# Tuning a minibinder against FliL

The target is the flagellar protein FliL from Alteriqipengyuania halimionae, possibly a single domain of it. Its site combines hydrophobic strand residues with acidic side chains, neighbouring loops and a helix. The binder has 63 residues.

Target sequence: MAAYLMGGDHAGSDTDGEHGDTSGEGTDVALVAVEPLLVNLRTNDGQARFLKLRILLAAESPDDVETIETKLPLIIDRYQPFLRELRPEDLAGSAAVYRLKEELILRAADAVGKGVVADVLIQDLIQQ

Starting design: SSRRIKKEEIMAFLMEQLGASPKYLERVFEKNGIKDELTFEEAKKLLEKFGVSLDDFLRYLRQ

Predicted starting complex, target first:
Amino acid sequence: MAAYLMGGDHAGSDTDGEHGDTSGEGTDVALVAVEPLLVNLRTNDGQARFLKLRILLAAESPDDVETIETKLPLIIDRYQPFLRELRPEDLAGSAAVYRLKEELILRAADAVGKGVVADVLIQDLIQQ
Amino acid sequence: SSRRIKKEEIMAFLMEQLGASPKYLERVFEKNGIKDELTFEEAKKLLEKFGVSLDDFLRYLRQ
Repeated sequence: MAAYLMGGDHAGSDTDGEHGDTSGEGTDVALVAVEPLLVNLRTNDGQARFLKLRILLAAESPDDVETIETKLPLIIDRYQPFLRELRPEDLAGSAAVYRLKEELILRAADAVGKGVVADVLIQDLIQQ
Repeated sequence: SSRRIKKEEIMAFLMEQLGASPKYLERVFEKNGIKDELTFEEAKKLLEKFGVSLDDFLRYLRQ
């Protein structure tokens, strides 16, 4: 469907401005995948409970991806003291994701500086 | 058939599916030139960058 050339050929782009189809170039959404984190939850009843946490780290810009990837072990190390204290009730309710994300964002910033990780996206948050 | 997708609809989906923050998503939309609405193609490309499918999004909209 050359006829569909819908993205590139109109909208004030009479010249060969490649900028017209930037969305396909991976320019403005840069995500770093993290290997699944398996966390022993702190319990009061002696029952073993686990959390599987899968996240994506959203970089502020594509330029920040290498910094995040290079320092990923440090970021994960900064997560561990927080993750070790999580209890099942900390994961209950609709606000739990928000509270978890805020803490993970702060700890990433502690590891790599402000303005590098823009957000933490939760792919899986599964209690087992 | 030529339905445009509202920015808010994708935003709500990504917030629910991935916990994405509204502030972050607004910046993504700005950087991608998205003000109010998207075509299906634009939505598909954006959702693919987040690793989620257009079909899942359309299913989300039907409820």

All structures and outcomes here come from computation, not from measurement. Each trial alters the working design, the best so far. Target residues are marked as such, and all others belong to the binder.

## Trial 1: L46I

Problem. What does L46I, a swap between isomers in helix 3, do?

Solution. Predicted binding is greatly reduced. L46 grazes target V29, whereas isoleucine keeps no steady contact, and N32 gains a hydrogen bond to target D28. These small changes hardly explain the loss. L46 stays.

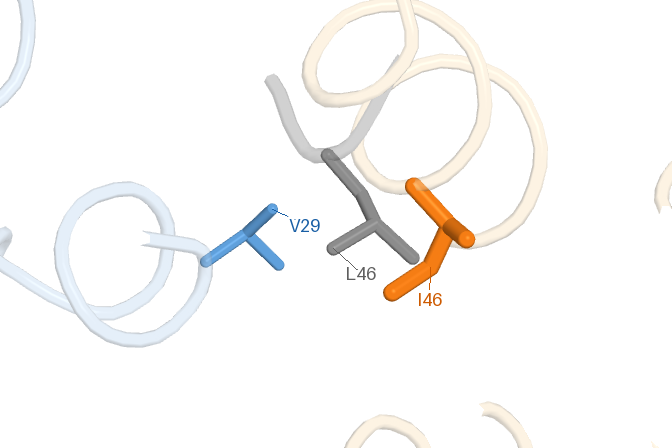
L46I beside target V29, with the old side chain gray, the new one orange and target residues blue. Dashes in these pictures mark polar contacts in a single prediction; a bond that most other predictions lack is treated as absent in the text.

## Trial 2: R27I

Problem. How does R27I in helix 2 fare?

Solution. It is predicted to weaken binding sharply. R27 forms a salt bridge with target E60, and with isoleucine the binder cannot be placed reliably. The charge pair probably helps position the helix, and R27 is retained.

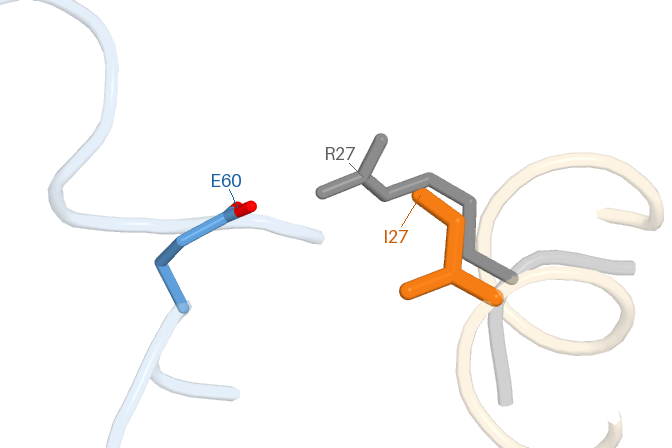
R27I beside target E60.

## Trial 3: N32H

Problem. What follows from N32H in helix 2?

Solution. The variant is expected to be a weaker binder and is dropped. Histidine rests against target D28, which asparagine only brushes, but K31 loses its hydrogen bond to the backbone of target E60. The ring may disturb its neighbour.

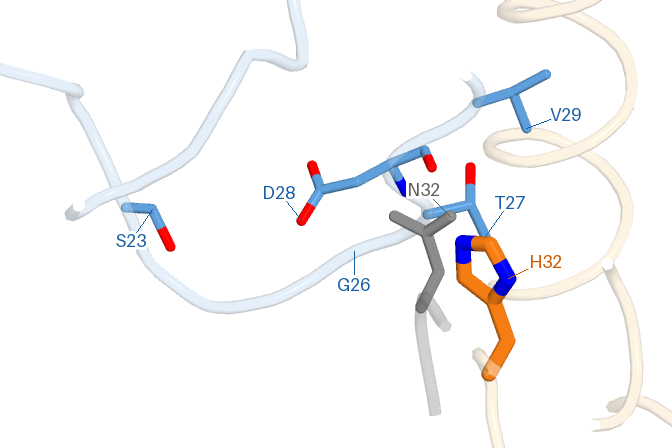
N32H near target T27, D28 and V29.

## Trial 4: L18A, S21R, R27Q, N32E

Problem. What happens when L18A in helix 1 and S21R in the following loop join R27Q and N32E?

Solution. The set is computed to be highly unfavorable and is discarded. Beforehand, L18 lies against target L121 and Q123 and pairs its backbone with target I122, S21 hydrogen-bonds to target D119, and R27 pairs with target E60. Afterward, no reliable pose emerges. Lost packing, lost polar contacts and an acid near target D28 could all contribute.

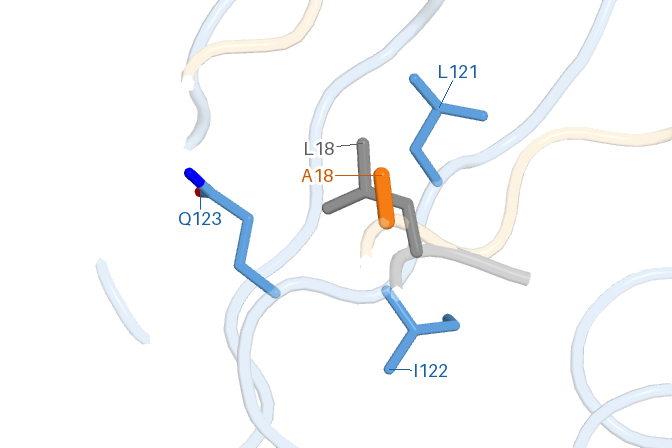
L18A laid onto the earlier pose, with target L121, I122 and Q123.

## Trial 5: F50L

Problem. How does F50L in helix 3 compare?

Solution. Predicted binding is reduced. F50 covers target V29, L31 and L121, which leucine only skims in a shifted pose, although Y24 gains contact with target L121. The larger ring seems to fill this hydrophobic patch better, and it stays.

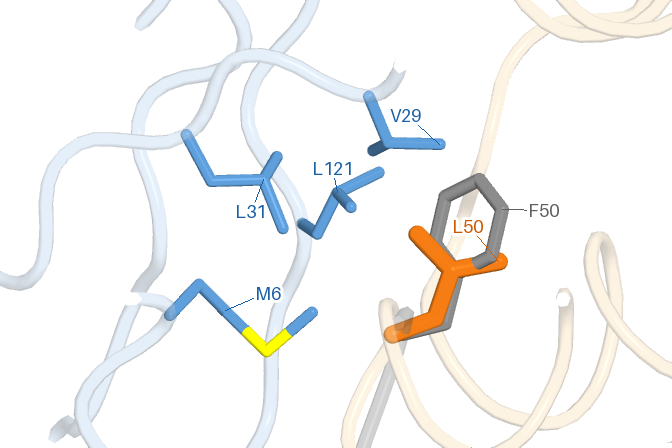
F50L with target V29, L31 and L121, the old binder laid onto the new pose.

## Trial 6: K31R

Problem. K31R preserves a positive charge in helix 2. Does it matter?

Solution. The swap is predicted to strengthen binding and enters the working design. Lysine's hydrogen bond to the backbone of target E60 gives way to arginine packing against target P62. Y24 leaves target A118, while Y24 and N32 gain hydrogen bonds to the backbones of target V29 and D28, respectively. The benefit may therefore be partly indirect.

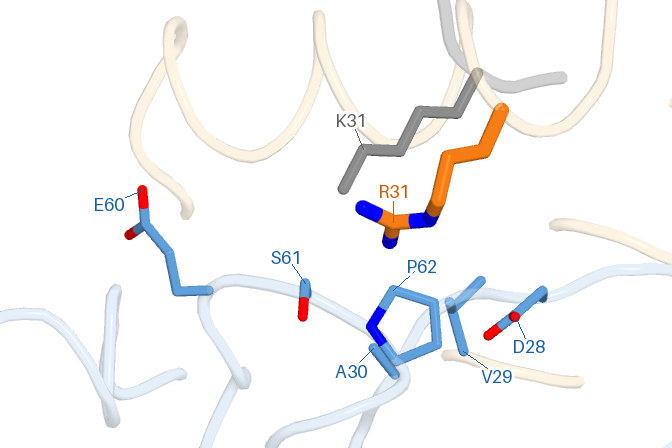
K31R near target D28, E60 and P62.

## Trial 7: G19F

Problem. What does G19F do in the loop after helix 1?

Solution. Predicted binding is improved, and F19 is carried forward. Glycine offers only a backbone hydrogen bond to target K101. Phenylalanine keeps it and nestles against target V97, Y98, K101 and I122, plausibly burying unused nonpolar surface. As the pose shifts, R31 bonds to the backbone of target E60, while S21 and Y24 each lose a hydrogen bond.

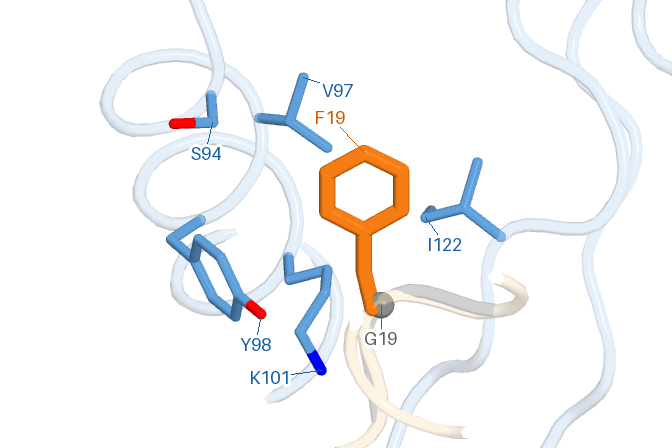
G19F with target V97, Y98, K101 and I122, the old binder laid onto the new pose.

## Trial 8: R4F, Y24H, E41F, K49R

Problem. What is the joint effect of R4F in strand 1, Y24H in helix 2, and E41F and K49R in helix 3?

Solution. Predicted binding is essentially unchanged, so none is adopted. H24 lacks tyrosine's contact with target A58, while R49 keeps target V29 and adds packing and a hydrogen bond to the backbone of target T27. Neither phenylalanine makes steady contact. Gains and losses may cancel.

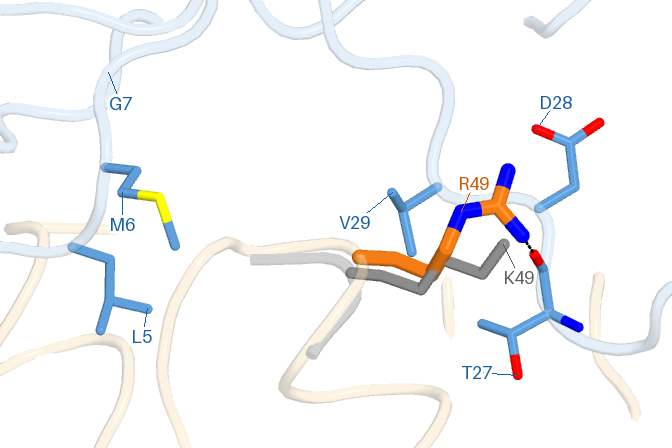
K49R near target T27, D28 and V29.

## Trial 9: Y24W, R27H, K49E, F50I

Problem. How do Y24W, R27H, K49E and F50I fare together?

Solution. They are predicted to be neutral and are not kept. H27 loses the salt bridge to target E60, E49 approaches the like-charged target D28, and I50 trades target L121 for target L31. Tryptophan newly reaches target L31 and L121, which might compensate, though its effect is not isolated.

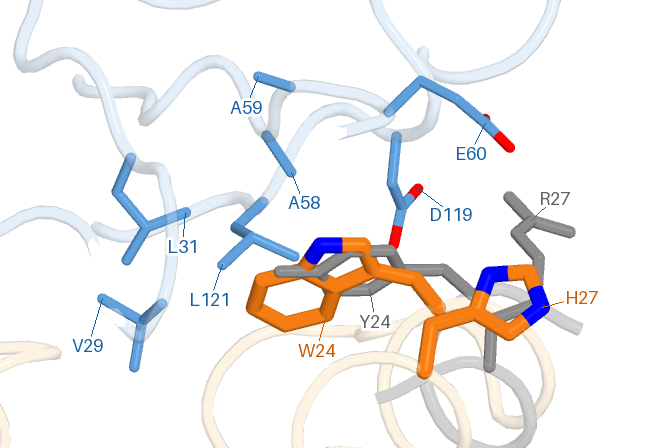
Y24W and R27H with target L31, A58, E60 and L121.

## Trial 10: R4S, R27K, K49H, F50I

Problem. What comes of combining R4S, R27K, K49H and F50I?

Solution. The combination is predicted to be deleterious and is set aside. K27 preserves the salt bridge, H49 still meets target V29, and position 4 remains without steady contact. I50 touches target L31 but gives up target V29 and L121. That loss may matter more here than in trial 9, where tryptophan covers target L121.

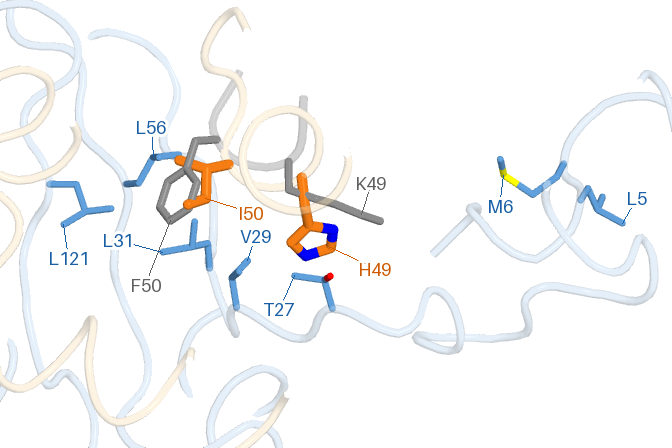
K49H and F50I with target V29, L31 and L121.

## Trial 11: E41Q

Problem. What does removing a helix 3 charge with E41Q do?

Solution. Predicted binding stays about the same, and E41 remains. Glutamate merely brushes target G12 and glutamine has no lasting contact, so the position appears peripheral.

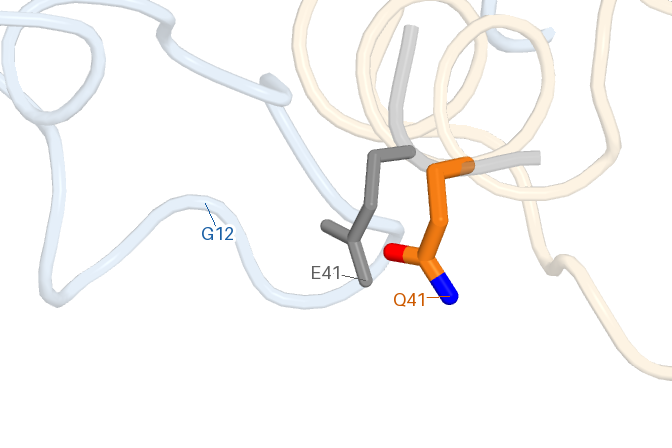
E41Q with target G12.

## Trial 12: Y24F

Problem. Y24F removes a hydroxyl group. What results?

Solution. The swap is predicted to be neutral, so tyrosine stays. The ring still meets target A58 and D119 and exchanges target A118 for target L31. In the shifted pose, S21 gains a hydrogen bond and R31 loses one. The hydroxyl appears dispensable.

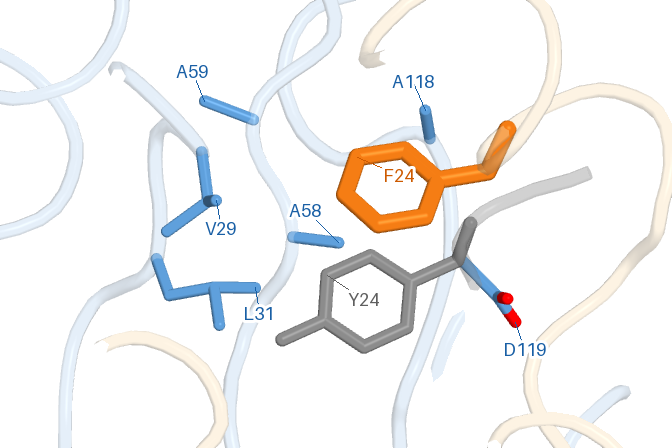
Y24F with target L31, A58, A118 and D119.

## Trial 13: K44R

Problem. How does K44R in helix 3 affect the design?

Solution. Expected binding is about level, and K44 is retained. Although the pose shifts, neither side chain holds a target contact, which probably explains the indifference.

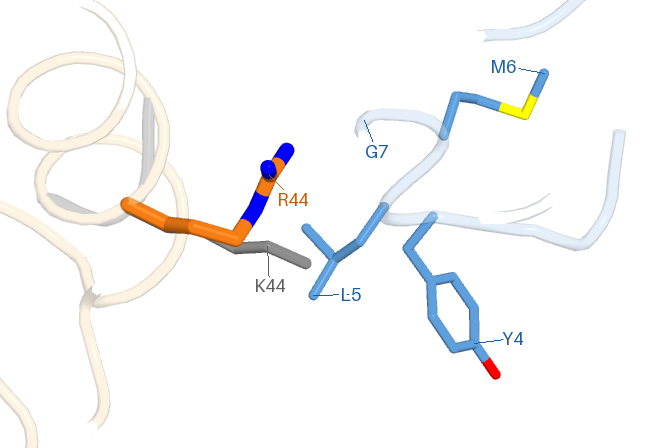
K44R with target Y4, L5 and M6, the old binder laid onto the new pose.

## Trial 14: L18Q

Problem. What happens when L18Q puts a polar side chain in helix 1?

Solution. It is predicted to weaken binding, so leucine stays. Glutamine retains the backbone bond to target I122 and contact with target L121, but its other packing moves from target Q123 to target I122. The pose shifts, and R31 loses its bond to target E60. An amide likely suits this largely nonpolar spot less well.

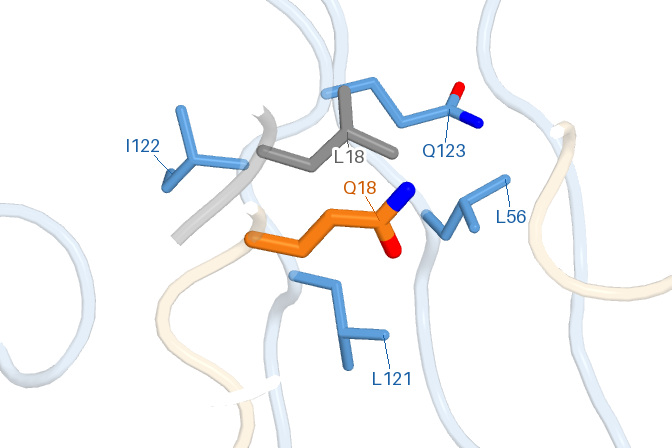
L18Q with target L121, I122 and Q123.

## Trial 15: Q17R, F40E, E48D, G51Q

Problem. What results from Q17R in helix 1, F40E and E48D in helix 3, and G51Q in the next loop?

Solution. The variant is expected to be a stronger binder, and all four swaps join the working design. Where Q17 grazes target I122, arginine hydrogen-bonds to the backbone of target Q123. Q51 leans on target L56 and also bonds to target Q123, contacts that glycine lacks. Positions 40 and 48 make no steady contact before or after. The new bonds are a plausible cause, but no swap is tested alone.

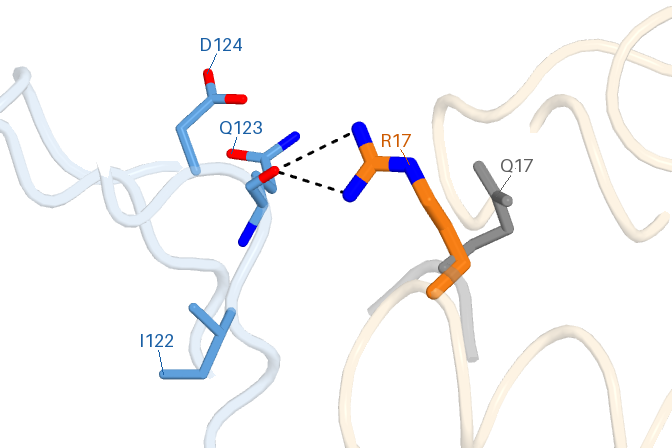
Q17R with target I122, Q123 and D124.

## Trial 16: R17F, F19I, L46M, K49L

Problem. R17F, F19I, L46M and K49L all install nonpolar residues. What is their effect?

Solution. Predicted binding is much reduced, and the set is rejected. F17 loses the hydrogen bond to target Q123, L49 loses target T27, and M46 lacks leucine's light contacts. I19 still reaches the target helix. The missing bond may contribute, as may replacing L46, which is also costly in trial 1.

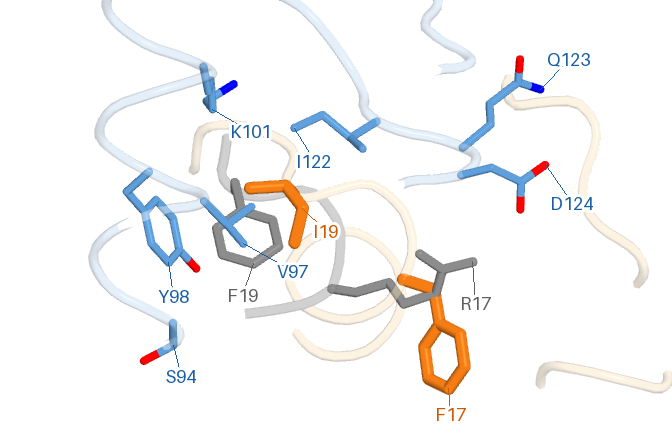
F19I and R17F with target V97, Y98, I122 and Q123.

## Trial 17: L18Q, R31W, K49Q, Q51S

Problem. How does the design respond to L18Q, R31W, K49Q and Q51S?

Solution. The set is computed to be unfavorable and is left behind. Tryptophan spreads over target V29, A30 and E60 through P62 but lacks arginine's hydrogen bond. Q49 loses target T27, Q18 stops packing against target Q123, and neither S51 nor R17 bonds to that residue. Loosening around target Q123 may outweigh the added packing.

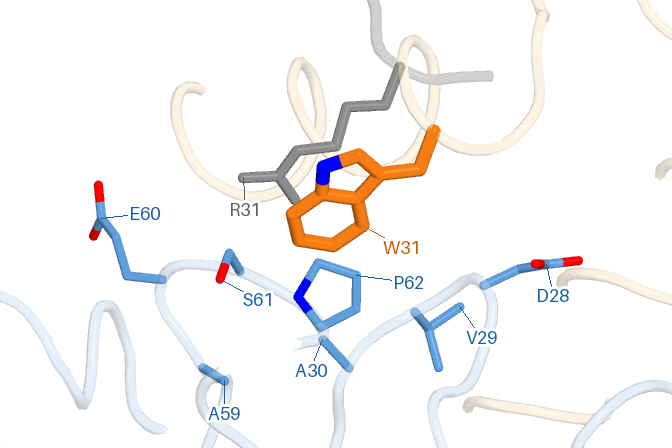
R31W with target V29, A30, E60 and P62.

## Trial 18: M11K, E16R, K45R, R62A

Problem. What do M11K and E16R in helix 1, K45R in helix 3 and R62A in helix 4 do?

Solution. Together they are predicted to be neutral, and the working design stands. Positions 11, 16 and 62 have no steady contacts either way. R45 skims target T27, as lysine does, and also target S23. These swaps seem too peripheral to matter.

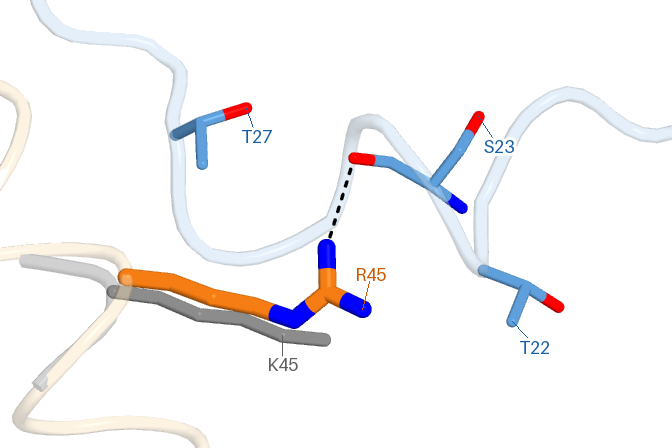
K45R with target T22, S23 and T27.

## Trial 19: M15D, R17K, L18K, R31F

Problem. What follows from M15D, R17K and L18K in helix 1, together with R31F?

Solution. The variant is expected to be a far weaker binder and is not kept. It has no dependable pose. Charges replace L18, which lies against target L121, and M15, which brushes target Y98, while F31 cannot make arginine's side-chain hydrogen bond. Any of these could contribute.

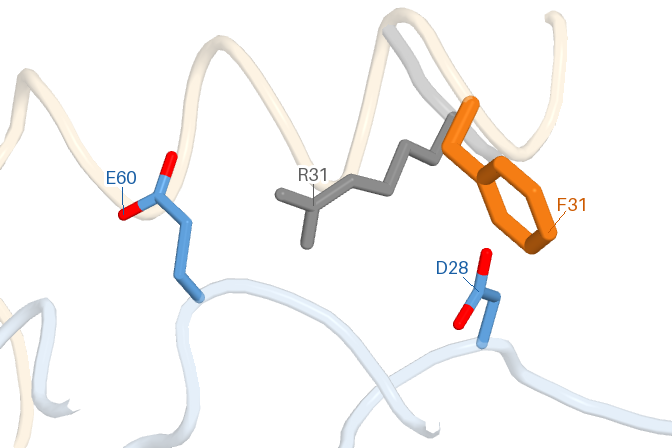
R31F laid onto the earlier pose, with target D28 and E60.

## The resulting design

The best design comes from trial 15 and carries Q17R, G19F, K31R, F40E, E48D and G51Q. Its predicted binding is greatly improved over the start, and its interface is modelled with confidence.

Final sequence: SSRRIKKEEIMAFLMERLFASPKYLERVFERNGIKDELTEEEAKKLLDKFQVSLDDFLRYLRQ

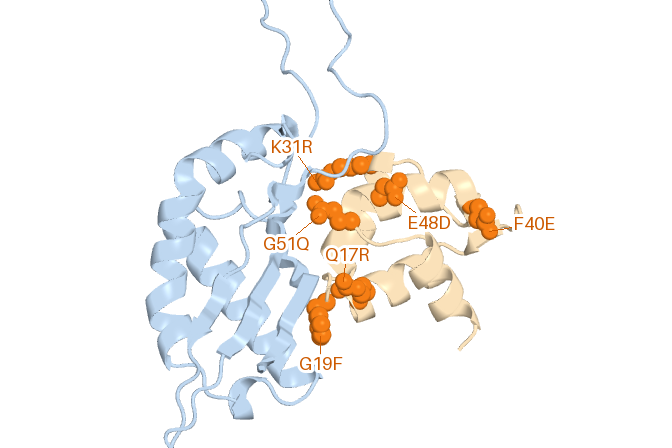
The final complex, with the target pale blue, the binder pale orange and side chains that differ from the start as orange spheres.

## What FliL wants from a binder

The predictions favor a hydrophobic centre. Leucine at 18 lies against target L121 and Q123, with its backbone paired to target I122. Phenylalanine at 19 reaches target V97 and Y98, and phenylalanine at 50 covers target V29, L31 and L121. Position 24 accepts tyrosine or phenylalanine beside target A58 and D119.

Around that centre, they favor polar partners: a positive residue at 27 for target E60, arginine at 31 and asparagine at 32 for the target's loops, and S21 beside target D119. R17 and Q51 bond to target Q123, though their support comes only from combined swaps.

The predictions argue against polar residues at 18, replacing L46, and shrinking F50 or removing the charge at 27 without compensation. Extra packing at the expense of hydrogen bonds is no sure gain, and conservative swaps at peripheral positions such as 41 and 44 offer little.